# Minibinder edits against a Paracoccus cysteine-rich secretory protein

The target is a cysteine-rich secretory protein family protein from Paracoccus.

Target sequence: MSHRKLTPALFALTALAACQAPITFPGQADQIGAARDTVLAACTADAPAAERMAFAVNEARQQRGKTLLQGDETLALIAQSHACDMLATGRATVAGSDGSNVVDRARRAEYDRCGVAQLVAVGGTPEGTVAGWLASDQHRVELLEQGARDFGVGVTRDANGRAWFSLVIGDTCR

Starting binder: MRYRVITRWVDPEGIVLISEVVMSEEQLEKLLKILDPGATVEITRLNDDDDDVDDEPLVIINEG

Computed backbone of the complex, before any changes:
């Protein structure tokens, strides 16, 4: 008796899943909206900590005679999404879990200025993290970049209360 | 020539600090002279379209 005659029915069932993919008009619009809302609610922002970090960044710039950065809602969304991504993976990194870099993420979000830089950190307070970046010669140069204009901050916390920070700085040109 | 530079450093309090910046060759040369002890730097060359020129980045570790 051929065992192969029973397996072709399983392939036909997988073809039926493809036929149901084109639920069109209202279903697709609803799915796109729902998926977007789900992604935006993927992790809870620590908005007070983000505001503290934003203030500390501009305090550091002001104390050193630099222009103040302007809060940018697009950069804040990019920064928060990456903070959530780092929380989900448990890894401190500038790379997105999808292989993107910060330039890719800015382009996807339609931030069309000349460039972006990203600084991330795990642990500490908002003010302590800015102090840590200032204590690093490389990170201090980026925090104090005179050509920079815009910034956004994202902060989230893990179950132990540990903070995950993402700061994205944008400028008009370099 | 422009470079994507990723710098990783752990401060004395144990806070992990990482940055990604695109910079000129002159900026990179200046950076390499002032690296923090224990910093790791990953350097990728970029063409005029900001595409990676090499398959693998250059990694530098400042051991002290």
């Amino acid at each position: 008796m051929s065992h192969r005659k029973l397996t072709p029915a399983l392939f036909a069932l997988t073809a039926l899943a493809a036929c149901q993919a084109p639920i069109t008009f209202p279903g697709q619009a609803d799915q796109i909206g729902a998926a977007r809302d789900t992604v935006l609610a993927a992790c809870t922002a620590d908005a007070p900590a983000a505001e503290r970090m934003a203030f500390a960044v501009n305090e550091a710039r002001q104390q050193r005679g630099k222009t103040l950065l302007q809060g940018d809602e697009t950069l804040a969304l990019i920064a928060q999404s990456h903070a959530c991504d780092m929380l989900a993976t448990g890894r401190a990194t500038v790379a997105g879990s999808d292989g993107s870099n910060v330039v890719d993420r800015a382009r996807r979000a339609e931030y069309d200025r000349c460039g972006v830089a990203q600084l991330v950190a795990v642990g500490g307070t908002p003010e302590g993290t800015v102090a840590g970046w200032l204590a690093s010669d490389q990170h201090r140069v980026e925090l104090l970049e005179q050509g920079a204009r815009d910034f956004g901050v994202g902060v989230t916390r893990d179950a132990n209360g540990r903070a995950w920070f993402s700061l994205v700085i944008g400028d008009t040109c370099r | 020539m422009r470079y994507r530079v990723i710098t990783r450093w752990v401060d004395p309090e144990g806070i992990v600090l990482i940055s990604e910046v695109v910079m000129s060759e002159e900026q990179l040369e200046k950076l390499l002279k002032i690296l923090d002890p224990g910093a790791t730097v990953e350097i990728t060359r970029l063409n005029d379209d900001d595409d990676d020129v090499d398959d693998e980045p250059l990694v530098i570790i400042n051991e002290g």

All structures and effects on binding here are a prediction model's estimates, and none was measured.

## The central strands and neighboring loop

I6Q/D36P scored far below the starting design, the initial baseline. Gln6 still rested against the target's Val94, as Ile6 had. The binder's Asp36, in a loop, had packed against and hydrogen-bonded to the target's Ser136, whereas proline only grazed Ser136 and Gln138. Losing that bond or putting a polar group against valine could have hurt, and new hydrogen bonds elsewhere did not compensate.

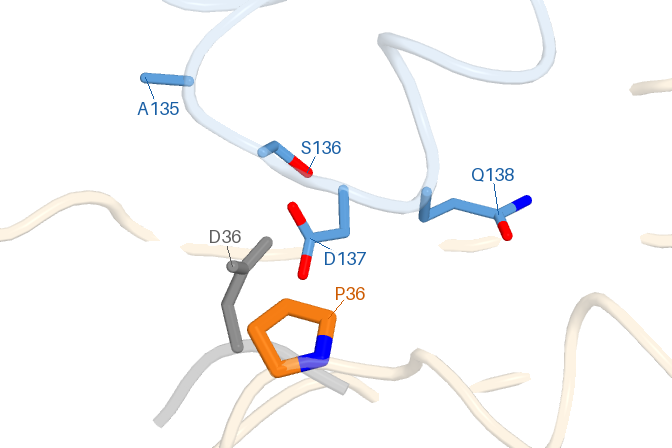
D36P beside Ser136, Asp137 and Gln138, with the old side chain gray, the new one orange and target residues blue. The close-ups each come from a single predicted structure, whose polar contacts are dashed; the discussion ignores those that don't recur across predictions.

I15R/I18V, both in the binder's second strand, scored level with the baseline. Arg15 hydrogen-bonded to the backbone of the target's Gly128, where isoleucine had only brushed Val122. Val18 kept the contacts with target residues Val94 and Val120 but no longer reached Ala92, which the binder's Val16 picked up. Neither edit was kept.

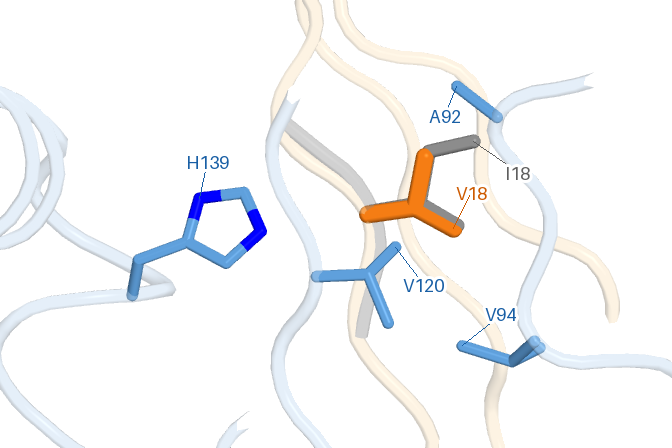
I18V near Ala92, Val94 and Val120, with the old binder laid onto the new pose.

T7S/E20V was predicted to destabilize the complex severely. The binder's Thr7 had packed against the target's Gln138. Glu20 had lain against target residues Val94 and Val102, hydrogen-bonding to the Val102 backbone and pairing backbone to backbone with Gln118. Both replacements were smaller, but the mutant could not be placed reliably, so its contacts and the responsible edit remained unknown.

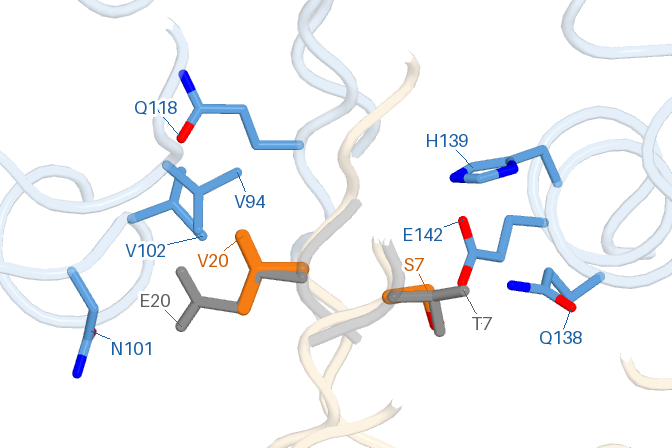
E20V and T7S, shown with Val94, Val102, Gln118 and Gln138.

## The binder's helix

Q27R was predicted to stabilize the complex and became the baseline. Gln27, in the binder's helix, had made no lasting contact, while arginine formed salt bridges with the target's Glu142 and Glu145. A long, positively charged side chain suits such an acidic patch, which probably explained the gain.

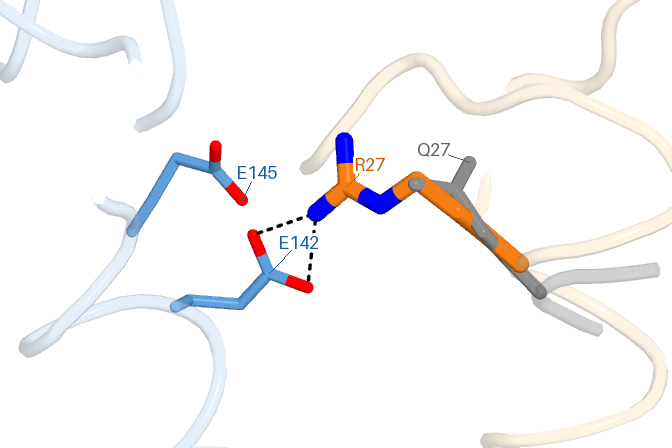
Q27R beside Glu142 and Glu145.

## Along the strands

I15R, now alone on the Arg27 background, scored above the baseline and was carried forward. Ile15 had skimmed the target from Ala121 to Gly124, and arginine shifted toward Gly128, Thr129 and Gly132, still touching only lightly. The binder's Asp36 also gained packing against the target's Gln138. These small changes did not clearly explain the improvement. I18V may have masked a benefit earlier, although the background also differed.

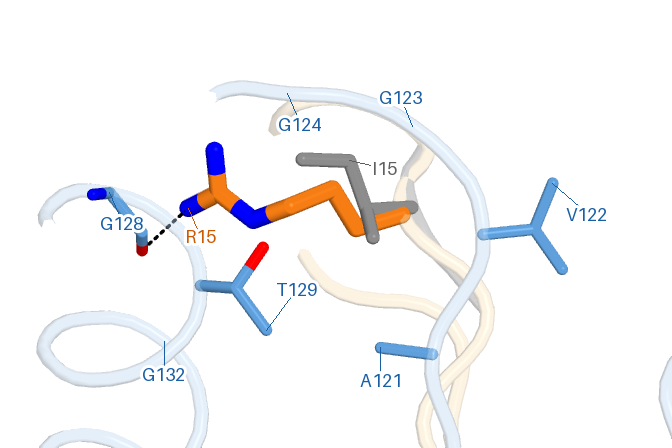
I15R near Val122, Gly123, Gly128, Thr129 and Gly132.

With E20M, the predicted stability was essentially unchanged, and Glu20 stayed. Methionine gave up the hydrogen bond to the target's Val102 backbone but kept the packing on Val94 and Val102 and the pairing with Gln118, and it also reached Asn101. This suggested that a long side chain covering the valines could serve without being acidic.

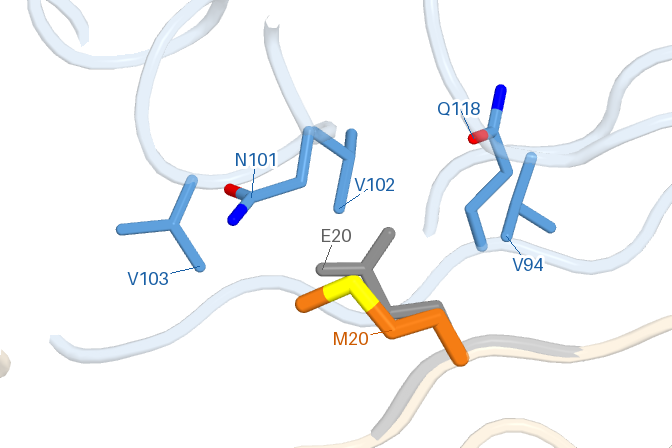
E20M among Val94, Asn101, Val102 and Gln118.

S19Y fell below the baseline. The binder's Ser19 had hydrogen-bonded to the target's His139, and tyrosine instead pressed against Leu119, Gln138, His139 and Glu142. Nearby, the binder's Thr7 traded packing on Gln138 for a hydrogen bond, and Asp36 lost its own bond to Gln138. The ring probably crowded a spot better suited to a small residue, despite touching more of the target.

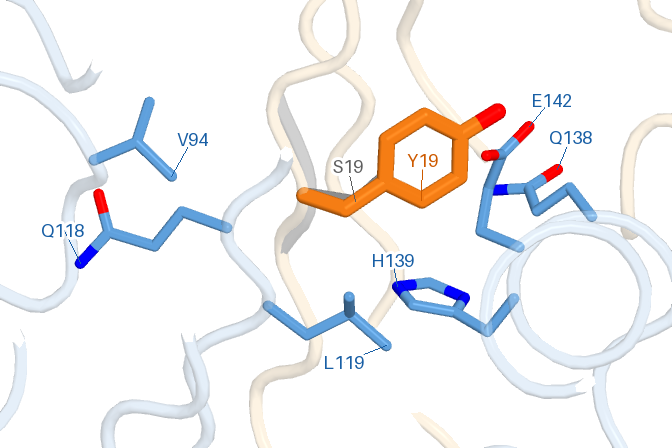
S19Y with Leu119, Gln138, His139 and Glu142.

E42P made no appreciable difference to the score and was dropped. Neither residue at this position in the binder's third strand held a contact with the target. The binder's Thr7 gained a backbone hydrogen bond to the target's His139, without evident benefit.

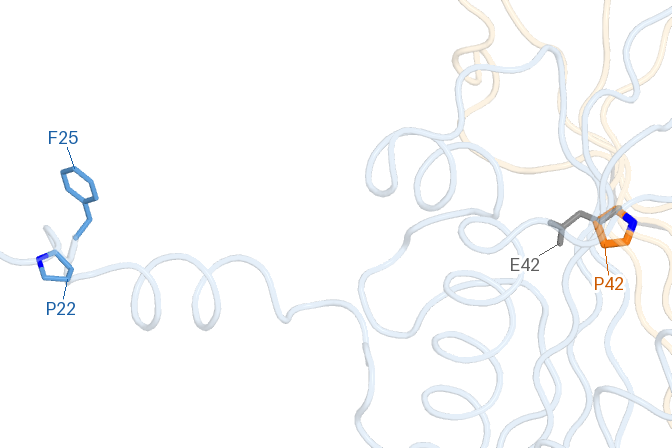
E42P, shown with the target's Pro22 and Phe25.

W9Y/D49N was predicted to stabilize the complex, and both edits joined the baseline. Tyr9, in the binder's first strand, lay against the target's Ser136 just as tryptophan had. In a binder loop, Asp49 had made no steady contact, and Asn49 only brushed the target's Arg107. The binder's Ser19 also gained packing on the target's Leu119. A smaller ring may have fitted better, but neither edit was tested alone.

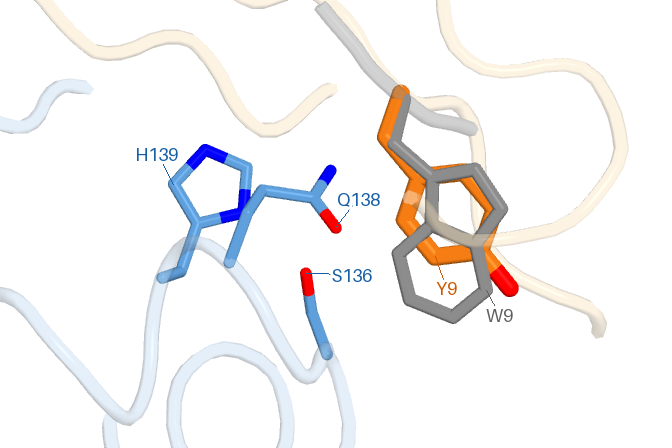
W9Y near Ser136, Gln138 and His139, with the old binder laid onto the new pose.

L17V/L32I scored far below the baseline. The binder's Leu17 had covered the target's Gly132 and Trp133, whereas valine left Gly132 and touched Trp133 and His139. Position 32, in the binder's helix, had no steady target contact either way, but the binder's Leu35 lost its packing on the target's Gln138. Valine may have been too short to fill the space over the glycine, or the β-branched Ile32 may have disturbed the helix.

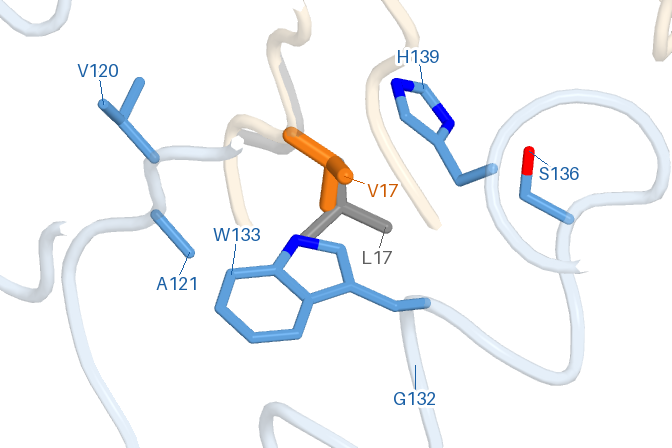
L17V beside Gly132, Trp133 and His139.

V16L scored about the same as the baseline and was not kept. The binder's Val16 had paired through its backbone with the target's Val122. Leucine showed only light contacts with Ala92 and Val120 through Val122, so the extra bulk apparently found no useful pocket.

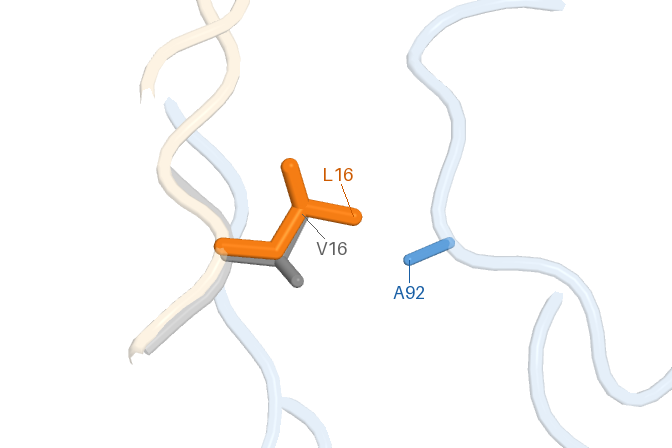
V16L near Ala92.

## The helix and the interface margins

T7N/R27K had no clear effect on predicted stability, and the baseline stood. Lys27 preserved the salt bridges with the target's Glu142 and Glu145, as expected of another long cation. Asn7 still packed against the target's Gln138 but lacked threonine's hydrogen bond to His139, and the binder's Asp36 lost its bond to Gln138. Those bonds appeared dispensable in this combination.

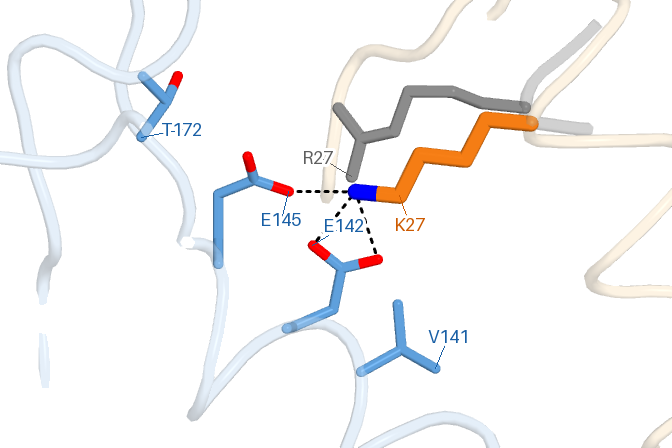
R27K with Val141, Glu142, Glu145 and Thr172.

V10I also scored on a par with the baseline and was left out. Neither side chain at this position in the binder's first strand engaged the target, so the added carbon had little to contribute.

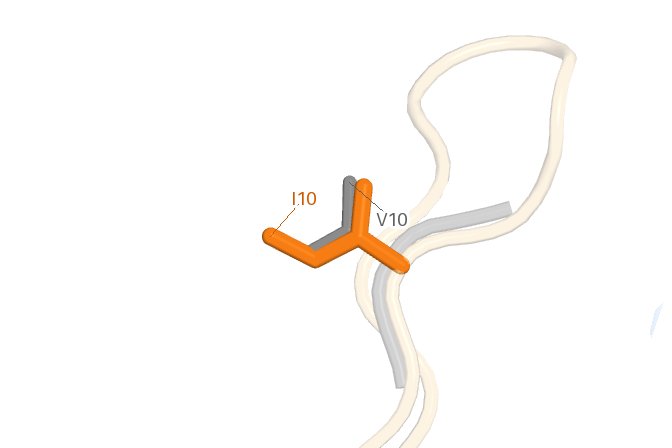
V10I, with no target residue close enough to be drawn.

For D55G, the score again held steady, and Asp55 remained. This binder loop position had no persistent target contact before or after, which probably explained why removing the charge mattered so little.

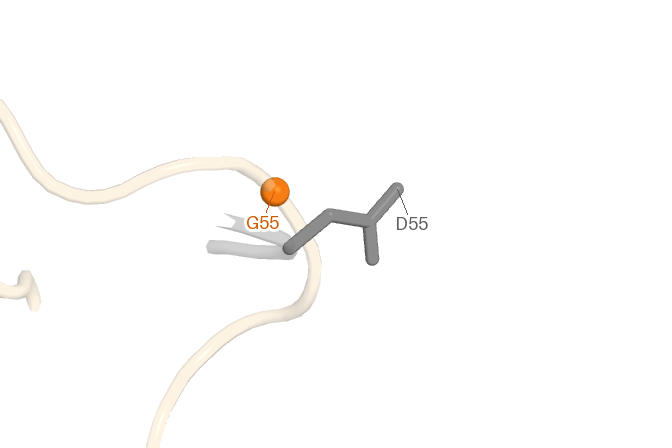
D55G, with no target residue near enough to show.

R8I/I34V was predicted to destabilize the complex. The binder's Ile34, just past its helix, had packed against the target's Asp137, Gln138 and Val141, and the shorter valine retained only Asp137. Ile8 also lost arginine's faint contact with the target's Ala92. The reduced packing at position 34 seemed the likelier cause, though no mutant isolated it.

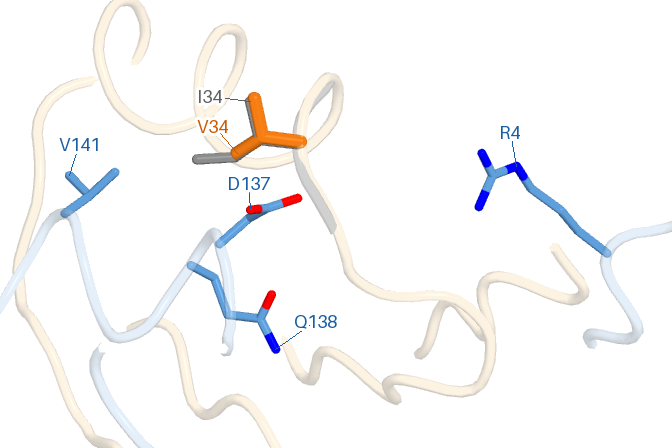
I34V near Asp137, Gln138 and Val141.

R27E scored about even with the baseline despite reversing the charge, and Arg27 was retained. Glutamate lost the salt bridges to the target's Glu142 and Glu145 and sat near the like-charged Glu145, but it formed a salt bridge with the target's Arg174. The earlier gain over glutamine therefore probably came from finding a charged partner, which residues of either sign could do here.

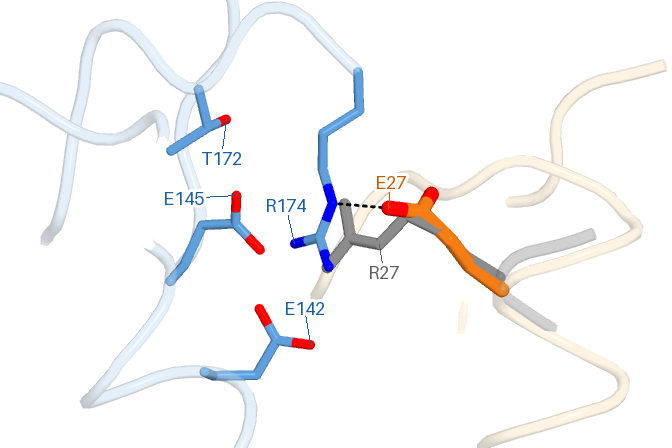
R27E with Glu142, Glu145, Thr172 and Arg174.

## What the target wants from a binder

The best design combined W9Y/I15R/Q27R/D49N. It scored far above the start, with a confidently predicted interface.

Final binder: MRYRVITRYVDPEGRVLISEVVMSEERLEKLLKILDPGATVEITRLNDNDDDVDDEPLVIINEG

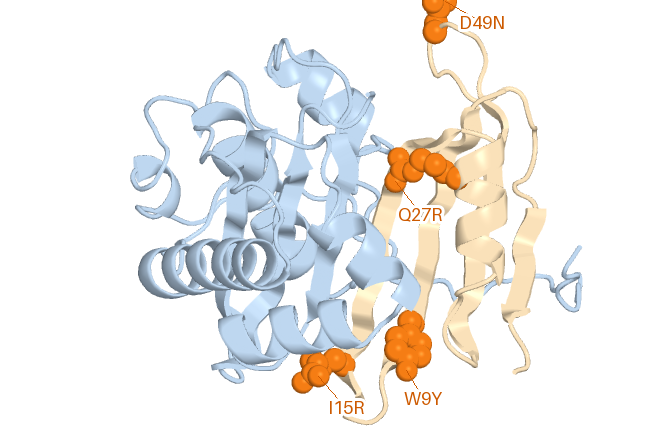
The whole final complex, with the target pale blue, the binder pale orange and side chains that differ from the start as orange spheres.

The predictions favored a binder strand paired with the target's, with binder residues Val16, Ile18 and Glu20 bonding through their backbones to Val122, Val120 and Gln118. Binder residues Ile6, Ile18 and a long side chain at 20, either glutamate or methionine, covered the nonpolar patch around the target's Val94. Along the same strand, the models preferred arginine at 15, for unclear reasons, and small serine over tyrosine at 19.

Across the target's surface from Gly132 to Val141, the favored binder had Leu17 and Ile34 for packing, Thr7 against Gln138, and Tyr9 and Asp36 against Ser136, although the evidence for these came from paired edits. Binder position 27 did best with a charged side chain able to reach the target's Glu142 and Glu145, or its Arg174.

The predictions argued against a bulky ring at binder position 19 and, less certainly, against shortening residues 17, 20 or 34, or combining a polar residue at 6 with proline at 36. Edits at the noncontacting positions 10, 42 and 55 offered no predicted gain.